Mutations in an antibody Fv against a DUF2218 protein

The site on this DUF2218 domain-containing protein from Alphaproteobacteria posed a problem of mixed chemistry. Its helices displayed acidic and basic side chains among histidines and a tryptophan, so a binder had to pair with charges of both signs while covering nonpolar surface. All structures and binding effects described here were computed rather than measured.

Target sequence: MTITATVPTTSASRYLQQLCKHWSHKFEVRFDTDRGDIAFPMGAIHMEAQPDALIVSLEPSPEADVGRFKQVVADHLDRFAFREAPLSFDWQ

Starting Fv: VH: EVQLVQSGAEVKKPGASVKVSCKASGYTFTWYGIHWVRQAPGQGLEWIGYIYPSTGNTTYRRKFQGRVTMTADTSTSTVYMELSSLRSEDTAVYYCARDYGDFVLLDYWGQGTLVTVSS VL: DVQVTQSPSSLSASVGDRVTITCRSSQSLTTSRGTNHLSWYLHKPGKAPQLLIYEASNRASGVPDRFSGSGSGTDFTLTISSLQPEDFATYYCQQGLDDPYTFGQGTKVEIK

In silico complex, binder last:
């Protein structure tokens, strides 16, 4: 099951890279300026940076609390996006 | 079923070292951090540090810096904590615990390993 | 370093009593989205600690509903609404926001 949010921002690549760099100290992470993949305890996280949005996709593990998974990701991105936080996550 | 199984009790003399193991099963080992926490007799819980097995990255509480080393063996899903230059005040039960996220939440704990330091 | 302090250090209570334990942090544990990085653990001698409450107010799996947590910012509370014989233990809070991830000094709940 994949859950996706579009996050409006003109700084998508910066936030993607900041989050991926932060979590690369703890988890298995692969990223560049446009895409990021993170093996996180609650499931897989995939990000795509677009000019006007950050696309965030979650693949929750079977045991994950999906609401908490969403909140943890959003809280971390907000810390990098302090000037425009809280970021808007429209989860689908 | 998530399990953390620790090695057995140790008796050591002052100045020696001890290495405690923590074998994980029932989950994807490299997706979670492992923390170490101890409790000396009559005392509260004391956080020692953590290791993230995927990267080998460690952080130690300052009072243990220089005396503690944590390692992980991903092929056996086992974390080790070695404490050197043992003193009598290091007598404690040592626990490993799994971190369920970057904002620390220790959801599963090992059974504990008693380390006794006596002359 | 973030410090957390529990009150009281110990208490005596009877089965059926309401018990309240507080945890105070030296700095806010609340994120911009209102998430509180404070957990509560139960610990009995000879047993591993057990997670009771995470993110200040969420019960861990299998924890009875007589246990509840509340609070935000720097002030947090664990409440046991009707104390049971198995609840006599030492309780710890832990901040989970930044290393070192310190525990409170503990609150021992004893039978009266």
């Amino acid at each position: 099951m994949t859950i996706t949010a579009t996050v409006p921002t003109t700084s998508a690549s910066r936030y993607l890279q900041q989050l991926c760099k932060h979590w690369s100290h703890k988890f298995e992470v692969r990223f560049d300026t446009d895409r990021g993949d993170i093996a996180f305890p609650m499931g897989a996280i995939h990000m795509e940076a677009q000019p006007d949005a950050l696309i965030v996709s979650l693949e929750p593990s079977p045991e994950a609390d999906v609401g908490r998974f969403k909140q943890v990701v959003a809280d971390h991105l907000d810390r990098f996006a302090f000037r425009e936080a809280p970021l808007s996550f429209d989860w689908q | 079923e998530v399990q953390l199984v620790q090695s057995g009790a140790e008796v050591k003399k002052p100045g020696a070292s001890v290495k405690v193991s923590c074998k994980a099963s029932g989950y994807t080992f490299t997706w979670y951090g492992i923390h170490w926490v101890r409790q000396a007799p009559g005392q509260g819980l004391e956080w020692i540090g953590y290791i993230y097995p995927s990267t080998g990255n460690t952080t130690y509480r300052r009072k243990f810096q220089g005396r503690v080393t944590m390692t992980a063996d991903t092929s056996t899903s086992t974390v080790y904590m070695e404490l050197s230059s043992l003193r009598s005040e290091d007598t404690a039960v040592y626990y490993c615990a799994r971190d369920y996220g970057d904002f620390v939440l220790l959801d599963y704990w090992g059974q504990g390993t008693l380390v006794t330091v006596s002359s | 370093d973030v410090q957390v302090t529990q009150s009281p250090s110990s208490l005596s209570a009877s089965v059926g009593d309401r018990v309240t334990i507080t945890c105070r942090s030296s700095q806010s544990l609340t994120t911009s989205r209102g998430t509180n990085h404070l957990s509560w653990y139960l610990h009995k001698p000879g047993k591993a600690p057990q997670l009771l409450i995470y993110e200040a107010s969420n019960r861990a799996s299998g924890v009875p509903d007589r246990f509840s947590g509340s609070g935000s910012g720097t002030d947090f509370t664990l409440t046991i609404s009707s104390l049971q014989p198995e609840d006599f233990a030492t309780y710890y809070c832990q901040q989970g926001l930044d290393d070192p991830y310190t525990f409170g000094q503990g609150t021992k709940v004893e039978i009266k």

HC and LC mark the binder's heavy and light chains, each numbered sequentially, and residues without a chain label belong to the target.

Under LC H37Q, predicted affinity went up. The histidine in CDR-L1 had made no stable contact, and the glutamine only grazed target R68. Elsewhere, hydrogen bonds formed from LC S32 to D75 and from HC N57 to the H25 backbone, while some other contacts lapsed, so the benefit may have been indirect. This design became the running best.

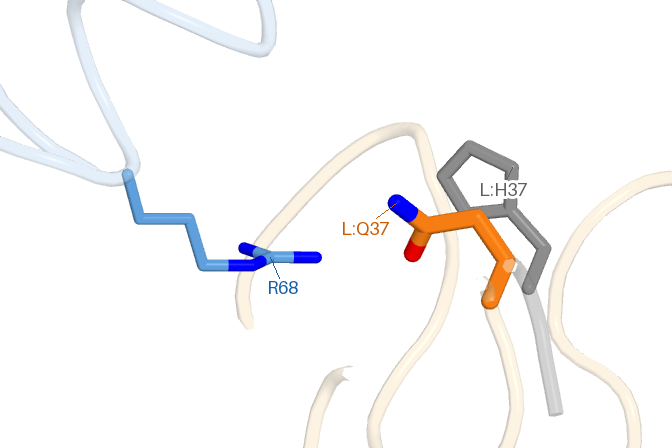
LC H37Q beside target R68, with the old side chain gray, the new one orange and target residues blue. Each close-up shows one of several predicted models, with close polar atoms joined by dashes; the discussion ignores those that don't recur across predictions.

Once HC W31R, HC L105W, LC S32F and LC E55D were introduced together, the Fv was predicted to bind more tightly. In CDR-H1, HC R31 lay against P41, whereas the tryptophan had covered A39, F40 and G43. HC W105 in CDR-H3 leaned on R68, and the shorter LC D55 in CDR-L2 kept the salt bridge to that arginine. LC F32 in CDR-L1 traded hydrogen bonds to D75 and D78 for packing against D78, F82 and A85. This comparison could credit no single mutation, and all four were carried forward.

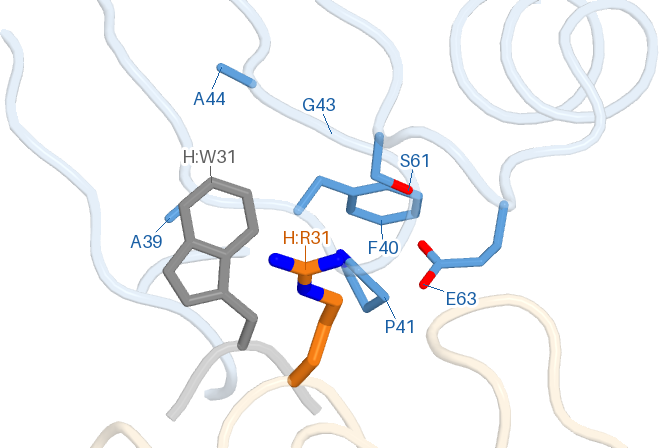
HC W31R with target A39, F40, P41 and G43.

When HC N57F, HC D102S, LC T31V and LC R33N went in, the running best remained by far the better predicted binder. HC N57 had hydrogen-bonded to the H25 backbone and LC T31 to D75, while HC D102 and LC R33 had formed salt bridges with K26 and D78, respectively. The variant could not be placed reliably on the target, leaving its contacts unknown. Removing so many polar partners at once was a plausible cause.

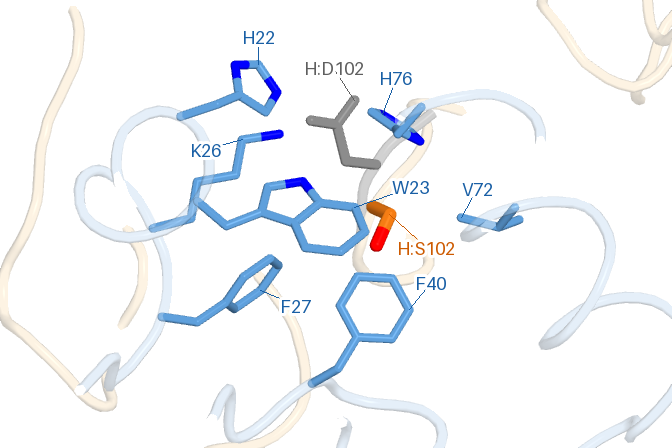
HC D102S, with the variant laid onto the earlier design's pose, among target H22, W23, K26 and H76.

The predicted effect of LC D55E on binding was roughly neutral. Either acid formed a salt bridge with R68, suggesting that this flexible partner could accommodate an extra methylene. The running best kept the aspartate.

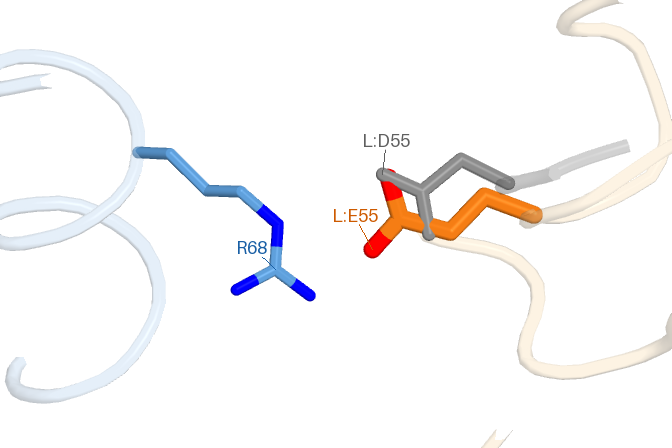
LC D55E beside target R68.

Next came HC V104Y, which hurt predicted binding badly and was dropped. The valine in CDR-H3 had only brushed K26, and the tyrosine found no lasting partner. Neighboring HC F103 lost H76 and picked up R68, so the bulky ring may have disturbed the loop's fit.

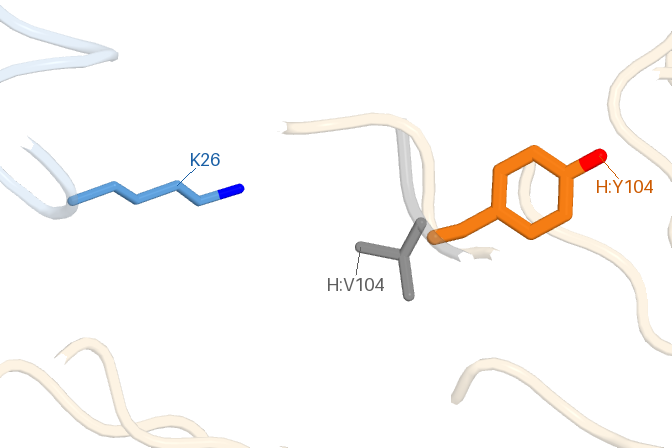
HC V104Y near target K26.

Under HC D102Y, modelled affinity fell sharply. This CDR-H3 aspartate had hydrogen-bonded to H22, W23 and H76 as well as pairing with K26. The tyrosine variant gave no trustworthy pose and was set aside. A large neutral ring presumably could not replace a compact carboxylate among those donors.

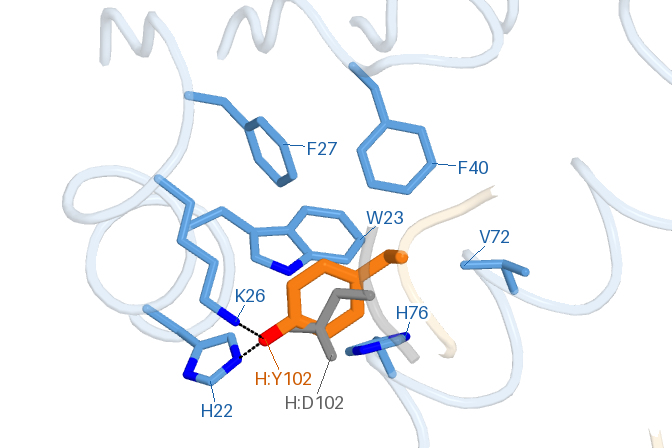
HC D102Y among target H22, W23, K26 and H76.

With HC S54H in place, the Fv was expected to bind about as before. The serine in CDR-H2 had skimmed K26, F27 and E28, and the histidine settled against the latter two. The added contact brought no clear advantage, so serine stayed.

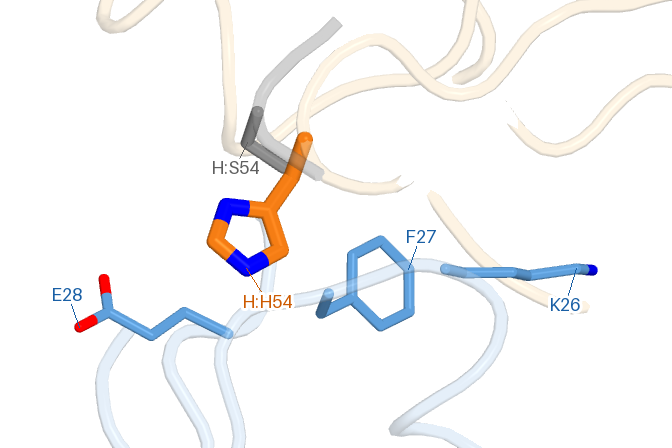
HC S54H with target K26, F27 and E28.

When LC R33N was made alone, the running best far outperformed it in predicted binding. The CDR-L1 arginine had lain along A74, D75 and F89, paired with D78 and hydrogen-bonded to the L87 backbone. No dependable pose emerged for the variant. Asparagine lacks both the reach and the charge, which probably explained the loss.

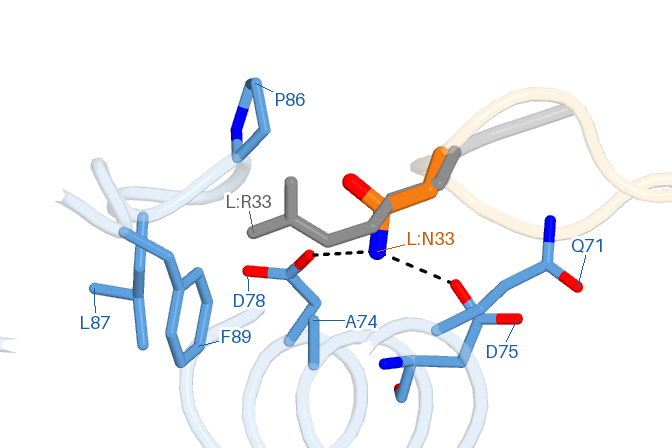
LC R33N among target A74, D75, D78, L87 and F89.

The computed effect of HC D102L was strongly unfavorable for binding, and it was discarded. Leucine nestled against W23, F27, F40, V72 and H76 but made none of the aspartate's hydrogen bonds or its salt bridge. Together with the tyrosine result, this suggested that the pocket needed polar pairing despite its nonpolar lining.

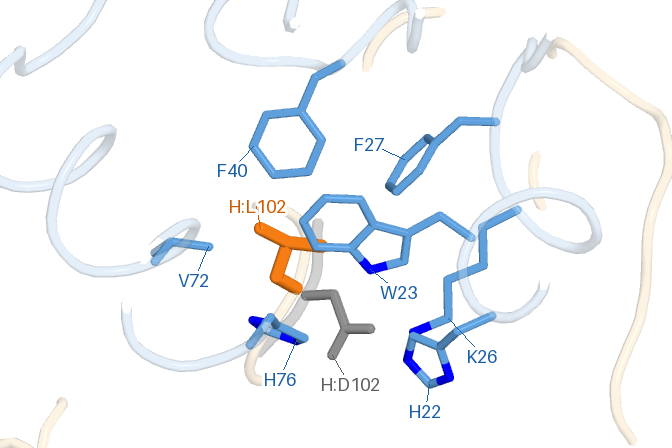
HC D102L with target W23, K26, F27, F40, V72 and H76.

Then came HC Y52V, which weakened predicted binding and was not kept. The CDR-H2 tyrosine had spanned K26 and F27, whereas valine reached only K26. Nearby HC N57 also lost its hydrogen bond to the H25 backbone, so the ring may have helped seat this loop.

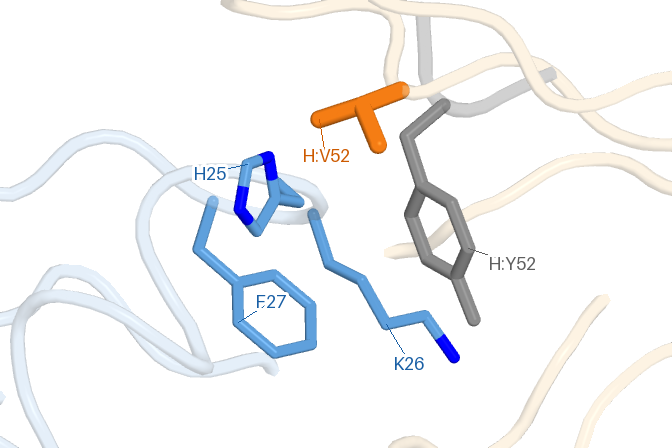
HC Y52V beside target H25, K26 and F27.

Under HC T55L, LC T31N, LC T35N and LC D55W, predicted affinity dropped steeply. HC T55 in CDR-H2 had hydrogen-bonded to the K26 backbone and rested on K26, F27 and E28, but leucine merely grazed S24 and F27. Both CDR-L1 asparagines kept hydrogen bonds to D75 while losing the threonines' packing. LC W55 covered R68, Q71 and V72 at the expense of the salt bridge. The lost polar bonds were likely contributors, though the effects could not be separated, and none of the four was retained.

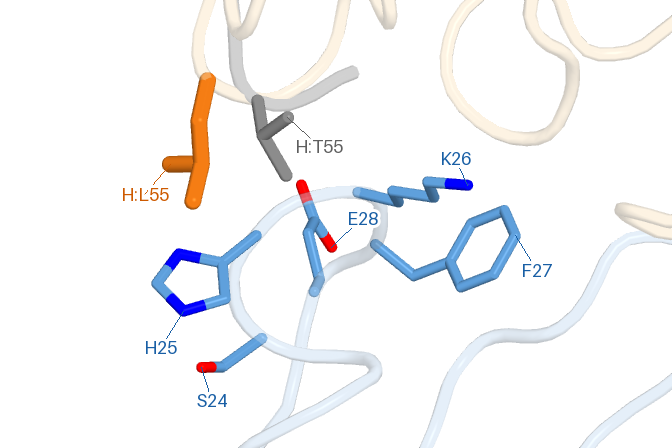
HC T55L with target S24, H25, K26, F27 and E28.

Once HC W105Y was introduced, the Fv bound much as before in the model. Both rings rested on R68, so the type of aromatic seemed to matter little. The running best was unchanged.

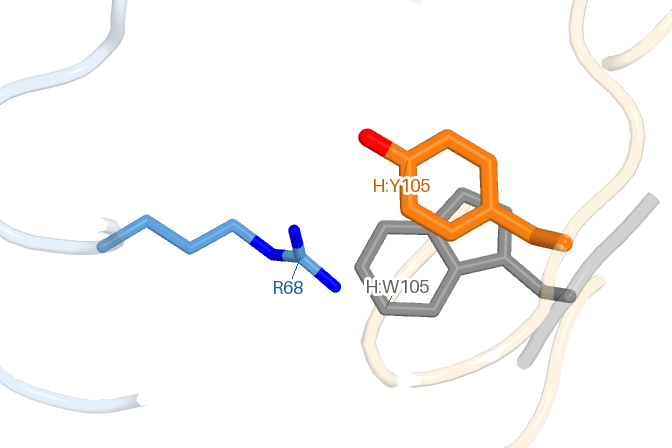
HC W105Y beside target R68.

When LC D98W went in, the running best remained the better predicted binder. The aspartate in CDR-L3 had formed a salt bridge with R79, while tryptophan made no persistent contact. Losing that charge pair was the simplest explanation.

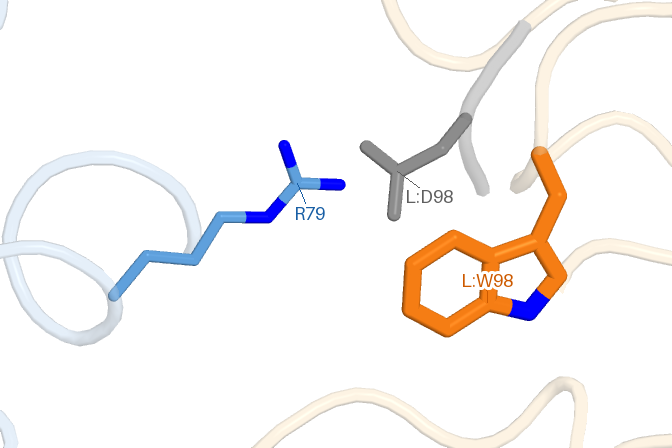
LC D98W near target R79.

The predicted effect of HC W105L, a return to the starting residue, was favorable for binding. Leucine scarcely reached R68, on which the tryptophan had rested, so local contact did not explain the gain. Elsewhere, HC R31 and HC S54 gained hydrogen bonds to the backbones of F40 and E28, respectively, while HC R31 and HC D102 lost some packing. The smaller side chain may have let the heavy chain settle differently. This design became the running best.

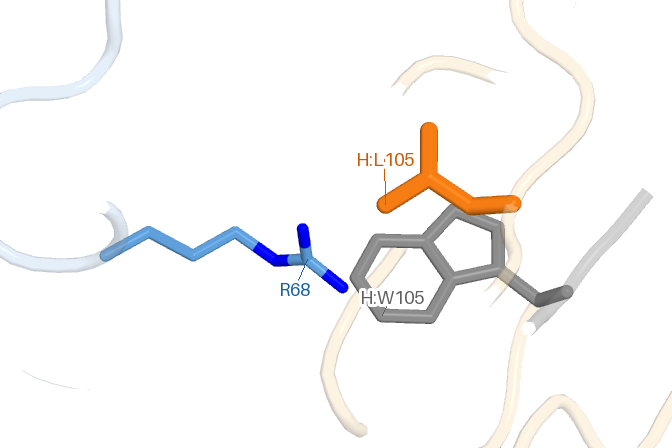
HC W105L beside target R68.

Next was HC Y100R, which greatly reduced predicted binding and was rejected. The CDR-H3 tyrosine had lain against M42 and hydrogen-bonded to the D65 backbone. Arginine lost both contacts and brought a positive charge close to R68, probably adding repulsion.

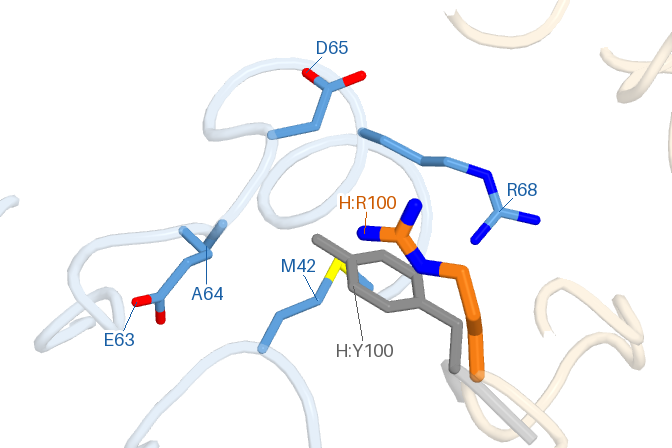
HC Y100R with target M42, D65 and R68.

Under LC F32S, predicted affinity held about steady. Serine gave up packing against D78, A85 and P86 but added a side-chain hydrogen bond to D75, and the bond from its own backbone to D75 persisted. The two kinds of contact apparently balanced, and phenylalanine stayed.

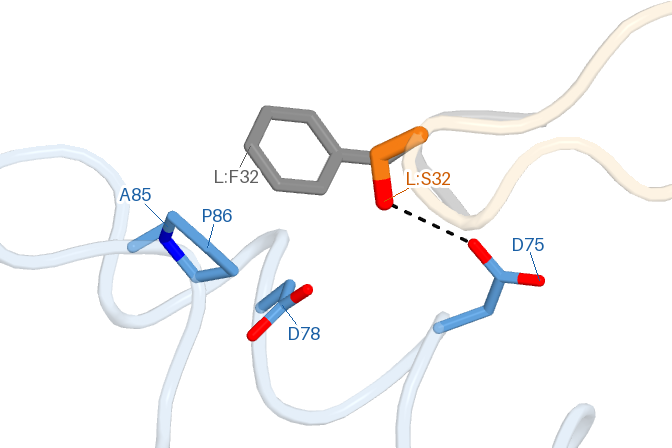
LC F32S among target D75, D78, A85 and P86.

The best design overall differed from the start by HC W31R, LC S32F, LC H37Q and LC E55D. It was predicted to bind far better than the start, with a confidently modelled interface.

Final Fv: VH: EVQLVQSGAEVKKPGASVKVSCKASGYTFTRYGIHWVRQAPGQGLEWIGYIYPSTGNTTYRRKFQGRVTMTADTSTSTVYMELSSLRSEDTAVYYCARDYGDFVLLDYWGQGTLVTVSS VL: DVQVTQSPSSLSASVGDRVTITCRSSQSLTTFRGTNQLSWYLHKPGKAPQLLIYDASNRASGVPDRFSGSGSGTDFTLTISSLQPEDFATYYCQQGLDDPYTFGQGTKVEIK

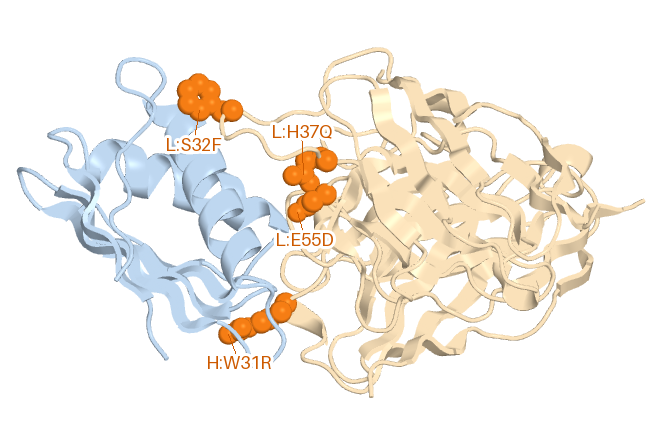
The whole final complex, with the target pale blue, the binder pale orange and side chains that differ from the start shown as orange spheres.

For this target, the predictions favored matched charges: an aspartate at HC 102 facing K26 and W23, a long basic side chain at LC 33 reaching D78, and an acid at LC 98 near R79. Around R68 they accepted either acid at LC 55 and preferred glutamine to histidine at LC 37, where it hydrogen-bonded to R68 in the final model. Tyrosines suited HC 52, over K26 and F27, and HC 100, over M42. Arginine at HC 31 looked useful because reverting its companion mutations one at a time cost nothing evident, though it was never tested alone. HC 54 and LC 32 tolerated either serine or a ring.

The predictions argued against large rings at HC 104 and HC 105, a positive charge at HC 100 beside R68, and exchanging the polar bonds of HC D102 for hydrophobic contact.